Engineer: The target is a tail assembly chaperone from Paraburkholderia: MPYVLAKNPTFTTLVRVVEPGTADDGSLETHEFTAEFKRLKRDEAEALMKSGQLAYVVLADVLVGWSGLKGEDGAVLPFTTQYRDALLQIPHAIVALWDAFLLNTSGAARKN

The starting binder is an antibody Fv: VH: EVTLKESGPALVKPTQTLTLTCTFSGFSLSIDVIEAGWIRQPPGKALEWLANINMFDVKNYNPSLKNRLTISKDTSKNQVVLTMTNMDPVDTATYYCARFRVLYIDVWGQGTMVTVSS VL: DIQMTQSPSSLSASVGDRVTITCLASEDIKNFLAWYQQKPGKAPKLLIFAASGLQSGVPSRFSGSGSGTDYTLTISSLQPEDFATYYCQQLAQPPYTFGGGTKVEIK

Co-folded model of the target and the binder:
């Protein structure tokens, strides 16, 4: 029987988006959800980083799903390309998604 | 708390090579998702971006200075190093190291003044 | 290289005034623009990223707007601690160029 190396084309990770709260007391709002990303090997990720593409373009390519993302009314938002693109217009979301993607793609073991 | 501290000579003679070291505290260059880099500011003038390096060792340099700059990481010492060759009096500036995020620079070192004169 | 033209180079204003500062990019930077505040003898401090994202710990009187090549920093009611020099920076592509700065002074 041939030995086949199985591979999972995606991975999931927790994403925490932190934004300033609506109260003028310095409070923060935290939004957590699970994102699903394409699994890139280190060489592929490195080539992508050298390509000079903007972060939201890269994220639009590698973000392929999520669960637990909530809208303004607290309802869970399904993954669609329209909601993906809307999420990628939010500055704090781009930062959180980018960090989560690179940390898990590089094989880095820890975060601050 | 994340902090960055520049170290290197305050005075350099023309034609010498400048080596600046940035030491990071409160996080790890080998573990955290970061880019690091250098910016300079001549006295009374605007900020000028010099170079950056990311966790995949991808490097970018200011093209007006590209043949003079080298950036590297020393993860065992939690440091980023900038080397700038053939220094000239016009290179007199405060040199900042910084942590780059995808959309901004969020942490700056206090800066180190480097004077180039004979 | 993307050129960043910042205006005005200086302005005088009173506490409570609304202040606007503009940056023009020589080409579309896709909202990859940050604003920094710098006080004499100090390193710059991030205020706004991605044209409009308010950095944690920055007062809500600071706001950013614009798109394409035209970007604006607004201070809705100037405070004594806001007298400083402000810089924009594009982060769309290297070299990550800064604007020339805007010095905000007490009138």
């Amino acid at each position: 029987m041939p030995y086949v190396l199985a591979k999972n084309p995606t991975f999931t990770t927790l994403v925490r988006v932190v934004e300033p709260g609506t109260a003028d007391d310095g409070s923060l709002e935290t939004h957590e959800f699970t994102a699903e990303f394409k699994r890139l090997k280190r060489d592929e990720a490195e080539a992508l980083m050298k390509s000079g593409q903007l972060a939201y373009v890269v994220l639009a390519d590698v973000l392929v799903g999520w669960s637990g993302l909530k809208g303004e009314d607290g309802a869970v938002l399904p993954f669609t390309t329209q909601y993906r693109d809307a999420l990628l217009q939010i500055p704090h979301a781009i930062v959180a998604l980018w960090d989560a993607f690179l940390l898990n793609t590089s094989g880095a073991a820890r975060k601050n | 708390e994340v902090t960055l501290k520049e170290s290197g000579p305050a005075l350099v003679k023309p034609t010498q090579t400048l080596t600046l070291t940035c030491t990071f505290s409160g996080f790890s260059l080998s573990i955290d998702v970061i880019e690091a880099g250098w910016i300079r500011q001549p006295p009374g003038k605007a900020l000028e971006w010099l170079a950056n390096i990311n966790m995949f060792d991808v490097k970018n340099y200011n093209p007006s200075l590209k043949n003079r700059l080298t950036i590297s990481k020393d993860t065992s010492k939690n440091q980023v190093v900038l080397t700038m060759t053939n220094m000239d009096p016009v290179d007199t500036a405060t040199y900042y190291c910084a942590r780059f995020r995808v959309l901004y620079i969020d942490v700056w070192g206090q800066g180190t003044m480097v004077t180039v004169s004979s | 290289d993307i050129q960043m033209t910042q205006s005005p180079s200086s302005l005088s204003a009173s506490v409570g005034d609304r202040v606007t500062i503009t940056c023009l990019a020589s080409e579309d930077i896709k909202n990859f623009l940050a604003w920094y505040q710098q006080k004499p003898g100090k390193a710059p401090k991030l205020l706004i990223f991605a044209a409009s994202g308010l950095q944690s710990g920055v007062p809500s009187r600071f706001s950013g707007s614009g798109s394409g090549t035209d970007y604006t920093l607004t201070i809705s009611s100037l405070q004594p601690e806001d007298f400083a020099t402000y810089y924009c920076q594009q982060l769309a592509q290297p070299p990550y160029t800064f604007g020339g700065g805007t010095k905000v002074e007490i009138k």

Where do they meet?

Analyst: All structures and binding changes here are computer predictions, not laboratory measurements. H: and L: mark the binder's heavy and light chains, each numbered sequentially, and unprefixed residues are the target's.

The site is mostly helical. CDR-H2 covers Ala45, Glu46, Met49, Lys50, Leu102 and Ser106. CDR-H3 lies on hydrophobic Ala55, Ile94, Val95 and Trp98, with a salt bridge to Asp99. The light chain meets Leu54 through Tyr56, Pro91, His92 and Asp24.

Engineer: What comes of H:phenylalanine 56 to tyrosine in CDR-H2, with L:leucine 54 to phenylalanine in CDR-L2?

Analyst: Computed binding holds level, so the start remains the incumbent. H:Tyr56 keeps the old ring's contacts with Ala45, Glu46 and Met49 but loses Leu102 and Ser106. L:Phe54 rests against Pro20, giving up a backbone hydrogen bond to His92.

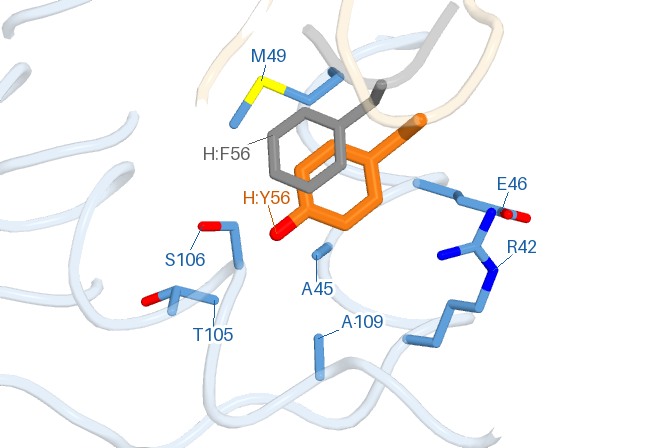
H:phenylalanine 56 to tyrosine, old side chain gray and new orange, with target residues including Ala45, Glu46 and Met49 in blue. These views use one predicted model apiece and draw its polar contacts as dashes; the text goes by what most predictions agree on, which may be fewer bonds.

Engineer: And H:phenylalanine 56 to tyrosine with L:leucine 54 to asparagine?

Analyst: The prediction is another tie, and neither swap is kept. The tyrosine behaves as before, while L:Asn54 preserves the bond to His92. A backbone bond need not depend on the side chain, which may explain the tolerance.

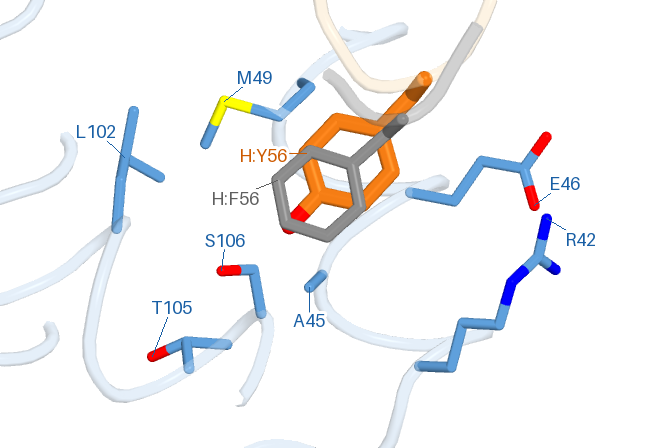
H:phenylalanine 56 to tyrosine, shown with Ala45, Glu46, Met49, Leu102 and Ser106.

Engineer: What about H:isoleucine 31 to threonine in CDR-H1, plus L:phenylalanine 32 to tyrosine in CDR-L1?

Analyst: Computed binding goes up, and this becomes the incumbent. L:Phe32 lay against Leu54, Ala55 and Tyr56. The tyrosine stays on the first two and adds hydrogen bonds to the backbone of Ala55 and Tyr56. H:Thr31, like the isoleucine, only grazes the target. The new hydroxyl on the ring is a plausible cause, but the swaps are not separated.

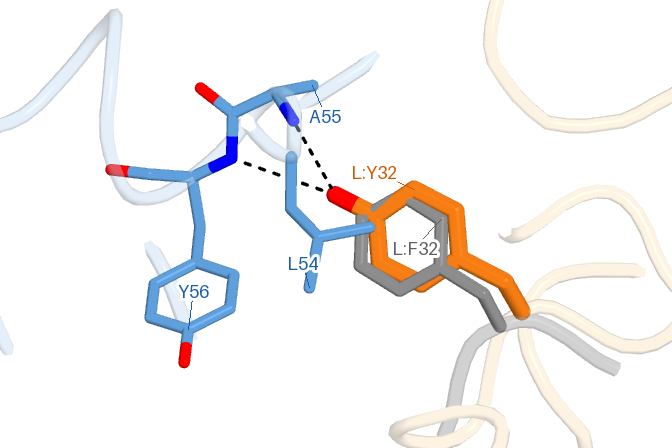
L:phenylalanine 32 to tyrosine, with Leu54, Ala55 and Tyr56.

Engineer: How does L:lysine 30 to threonine in CDR-L1 fare with L:phenylalanine 49 to tyrosine in the framework?

Analyst: The pair underperforms in silico and is dropped. The lysine leaned on Leu54, which the shorter threonine hardly reaches. In the incumbent, L:Phe49 covers Pro91, His92 and Val95, whereas the tyrosine retains only His92. L:Leu54 also loses its backbone bond to His92. Either swap could be responsible.

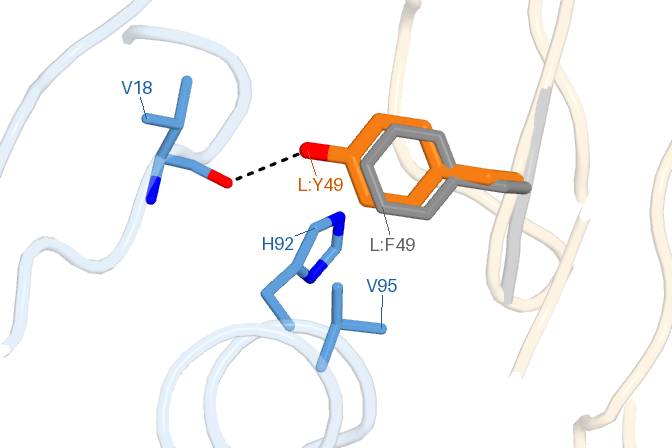
L:phenylalanine 49 to tyrosine near Val18, His92 and Val95, with the old binder laid onto the new pose.

Engineer: And H:valine 102 to isoleucine alone, in CDR-H3?

Analyst: That is expected to be a weaker binder, so valine stays. Valine touches Val95 and Trp98, while isoleucine keeps Trp98 but trades Val95 for Ala55. With just one added carbon, the result suggests a snug space where shape matters more than extra hydrophobic surface.

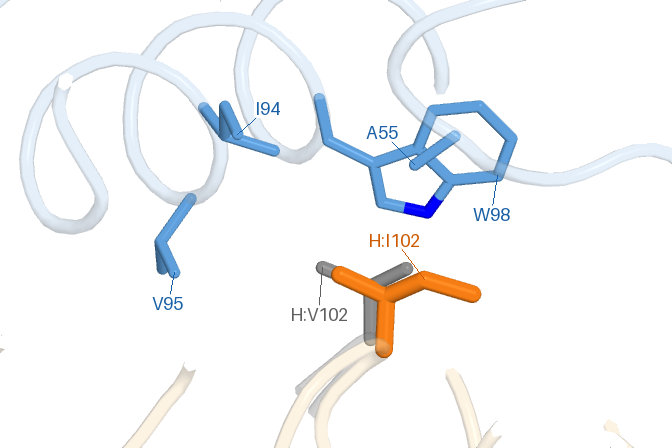
H:valine 102 to isoleucine among Ala55, Ile94, Val95 and Trp98.

Engineer: The next step pairs H:isoleucine 34 to leucine in CDR-H1 with L:serine 56 to asparagine in CDR-L2.

Analyst: Predicted binding is about the same, and the incumbent stands. H:Ile34 contacts Asp99, Leu102 and Leu103, and leucine holds none of them steadily. L:Asn56 settles against Leu28, which serine only brushed. The changes may cancel, or both may matter little.

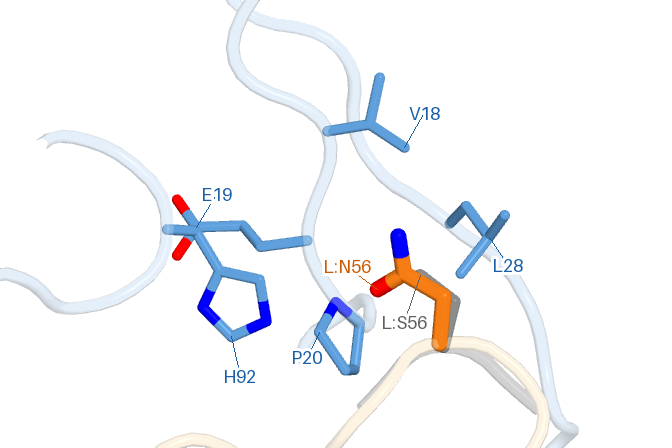
L:serine 56 to asparagine, shown with Pro20, Leu28 and His92.

Engineer: What of H:threonine 31 to leucine with L:tyrosine 32 to methionine?

Analyst: They draw level in silico and are not carried forward. H:Leu31 makes no lasting contact. L:Met32 lies against Leu54 and Tyr56 without the tyrosine's hydrogen bonds, while H:Val33 gains Ala108 and H:Val102 gains Ala55. Those bonds therefore seem dispensable, perhaps because nonpolar contact compensates.

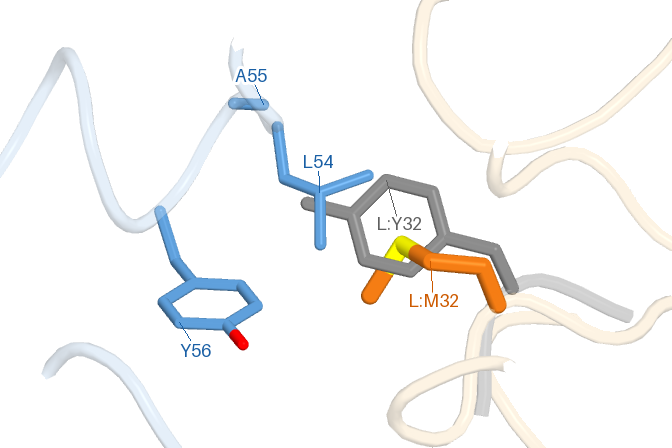
L:tyrosine 32 to methionine beside Leu54, Ala55 and Tyr56.

Engineer: And H:isoleucine 34 to tyrosine by itself?

Analyst: Computed binding hardly moves, so isoleucine remains. The tyrosine loses Asp99, Leu102 and Leu103 and finds no steady replacement. Since this swap stands alone, it suggests those contacts from H:Ile34 contribute little.

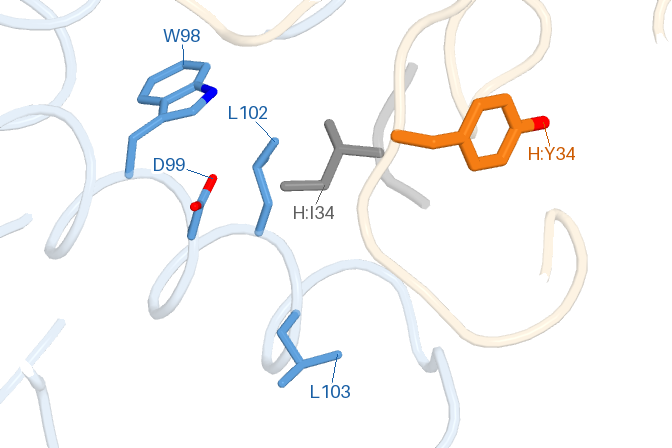
H:isoleucine 34 to tyrosine, with Trp98, Asp99, Leu102 and Leu103.

Engineer: What does H:arginine 101 to histidine do in CDR-H3?

Analyst: It comes out ahead in the prediction and joins the incumbent. Arginine formed the salt bridge with Asp99, which histidine only skims. H:Val102 gains Ala55, and both it and H:Leu103 lose Val95. These contacts do not explain the gain, though a compact ring might let the loop sit more comfortably.

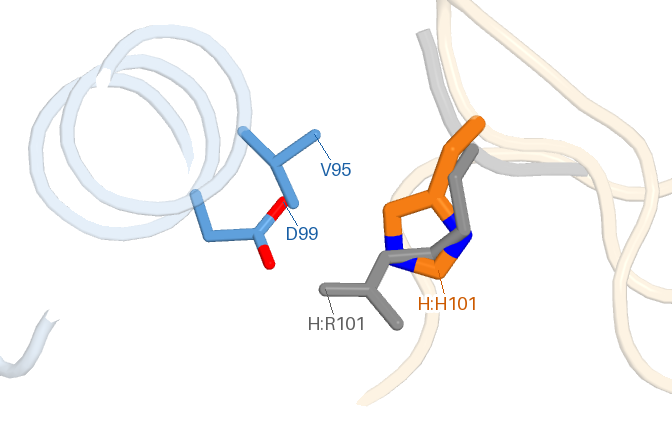
H:arginine 101 to histidine near Val95 and Asp99.

Engineer: How about combining H:isoleucine 34 to leucine with L:phenylalanine 49 to tyrosine?

Analyst: Computed binding goes down, and both are discarded. H:Leu34 again sheds the isoleucine's contacts, and H:Met55 loses Leu103. L:Tyr49 keeps Pro91, His92 and Val95 and even adds a hydrogen bond to His92. Because H:Leu34 was tolerated earlier, suspicion falls on the tyrosine, whose hydroxyl may cost more to remove from water than the bond repays.

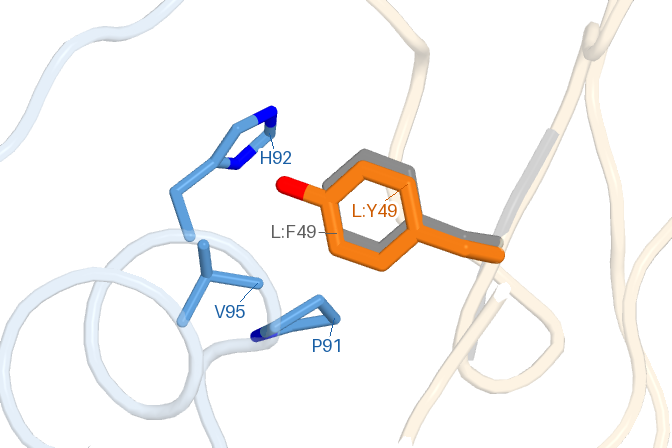
L:phenylalanine 49 to tyrosine, with Pro91, His92 and Val95.

Engineer: And L:lysine 30 to tyrosine with L:phenylalanine 49 to tyrosine?

Analyst: This comes out behind in the prediction, leaving the incumbent in place. L:Tyr30 keeps the Leu54 contact, and L:Tyr49 again bonds to His92. H:Ile34 loses its contacts while H:Val33 gains Leu103. Every variant carrying L:Tyr49 has fallen behind, which implicates it, although it never appears alone.

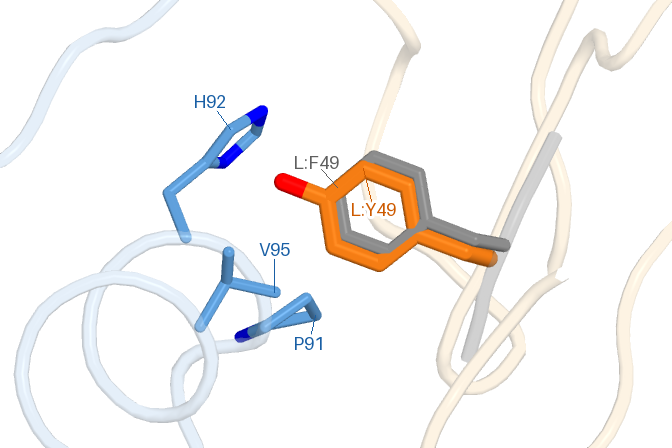
L:phenylalanine 49 to tyrosine beside Pro91, His92 and Val95.

Engineer: What happens with H:serine 30 to lysine in CDR-H1 and H:leucine 103 to tyrosine in CDR-H3?

Analyst: A weaker binder is expected, so neither is kept. H:Ser30 had no stable contact, and lysine just brushes Ala108. H:Tyr103 keeps the leucine's contact with Ile94 and adds Val95, so lost contact is not the explanation. The larger, more polar ring may suit this hydrophobic patch poorly, or the added charge may hurt.

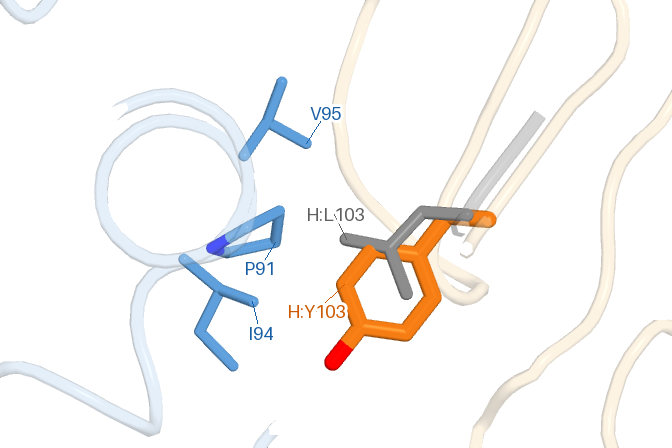
H:leucine 103 to tyrosine near Pro91, Ile94 and Val95.

Engineer: And L:glutamine 55 to tyrosine, in CDR-L2?

Analyst: The prediction is essentially unchanged, and glutamine stays. It lightly touched Pro20, while tyrosine has no consistent partner. Elsewhere, H:Met55 gains a backbone hydrogen bond to Arg42, and the Glu46 contact passes from H:Phe56 to H:Val58. The swapped position looks peripheral.

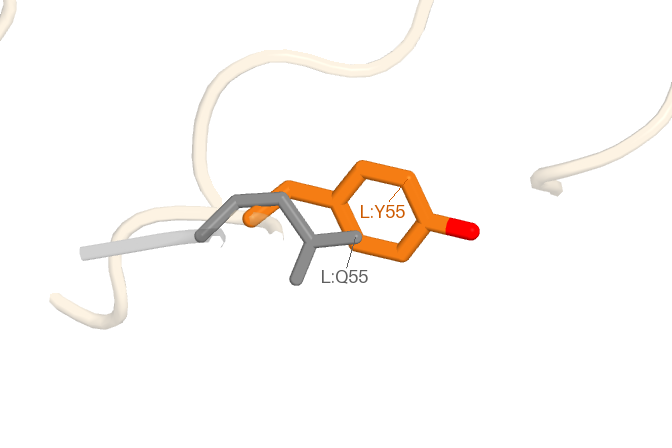
L:glutamine 55 to tyrosine, with no target residue close enough to draw.

Engineer: In the same loop, what about L:alanine 50 to phenylalanine with L:serine 56 to lysine?

Analyst: The pair outperforms the incumbent in silico and replaces it. Alanine reached only Pro91, but the phenyl ring spans Tyr56, Gln89, Pro91 and Ile94. L:Lys56 merely skirts Pro20 and Leu28, and H:Ile34 loses its contacts. Filling a largely hydrophobic space is the likelier cause, though the lysine's share is unknown.

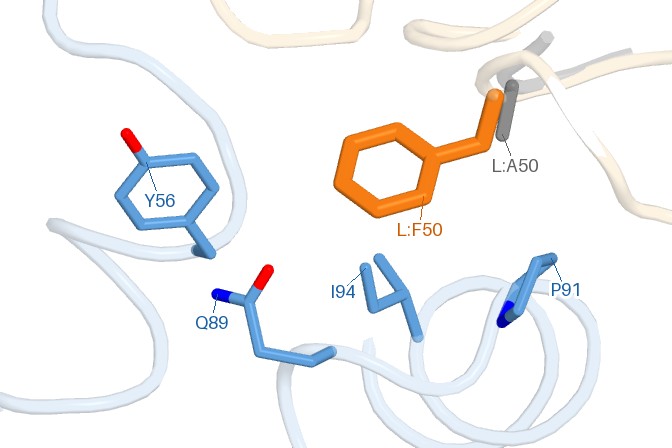
L:alanine 50 to phenylalanine among Tyr56, Gln89, Pro91 and Ile94.

Engineer: And H:serine 30 to arginine with L:phenylalanine 50 to tryptophan?

Analyst: Computed binding goes down sharply, and both are dropped. L:Trp50 keeps Tyr56, Pro91 and Ile94 but loses Gln89. H:Arg30 only grazes Ala108, and H:Ile34 regains its contacts. Such modest shifts do not account for so large a fall. Tryptophan may be too bulky, but both steps that put a positive charge at H:Ser30 also fall behind.

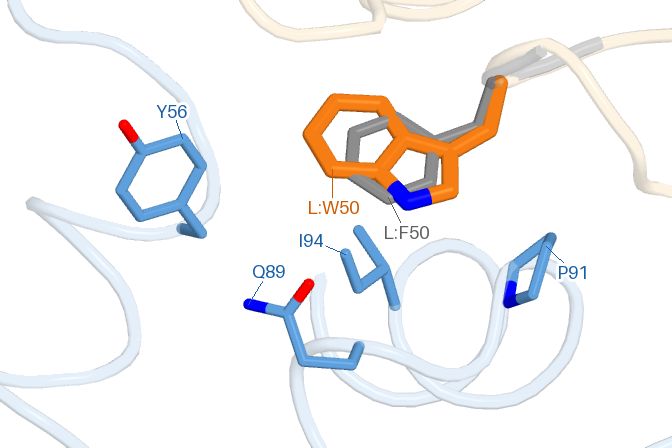
L:phenylalanine 50 to tryptophan, with Tyr56, Gln89, Pro91 and Ile94.

Engineer: Which design ranks highest overall?

Analyst: The incumbent carrying H:Thr31, H:His101, L:Tyr32, L:Phe50 and L:Lys56: VH: EVTLKESGPALVKPTQTLTLTCTFSGFSLSTDVIEAGWIRQPPGKALEWLANINMFDVKNYNPSLKNRLTISKDTSKNQVVLTMTNMDPVDTATYYCARFHVLYIDVWGQGTMVTVSS VL: DIQMTQSPSSLSASVGDRVTITCLASEDIKNYLAWYQQKPGKAPKLLIFFASGLQKGVPSRFSGSGSGTDYTLTISSLQPEDFATYYCQQLAQPPYTFGGGTKVEIK

It is expected to be a far stronger binder than the start, and its interface is predicted with confidence. In this model, H:His101 rests on Val95 and hydrogen-bonds to Asp99.

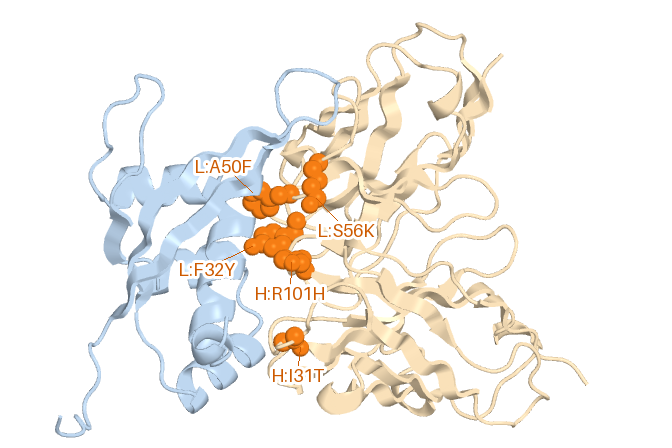
The whole final complex, target pale blue and binder pale orange, with side chains that differ from the start as orange spheres.

Engineer: So what does this target want from a binder?

Analyst: The predictions favor closely fitted hydrophobic side chains around Pro91, Ile94, Val95 and Trp98: phenyl rings at L:Phe49 and L:Phe50, and aliphatic H:Val102 and H:Leu103, with H:Tyr104 alongside. Beside Asp99 they prefer H:His101 to arginine. L:Tyr32 suits the stretch from Leu54 to Tyr56, although a variant with methionine ties. H:Met55 and an aromatic ring at H:Phe56 cover Leu102 and the Ala45 to Met49 surface.

They disfavor isoleucine at H:Val102. With less certainty, since these swaps come in pairs, they also disfavor tyrosine at L:Phe49 or H:Leu103, tryptophan at L:Phe50, and a positive charge at H:Ser30. An added contact or hydrogen bond does not by itself mean better predicted binding.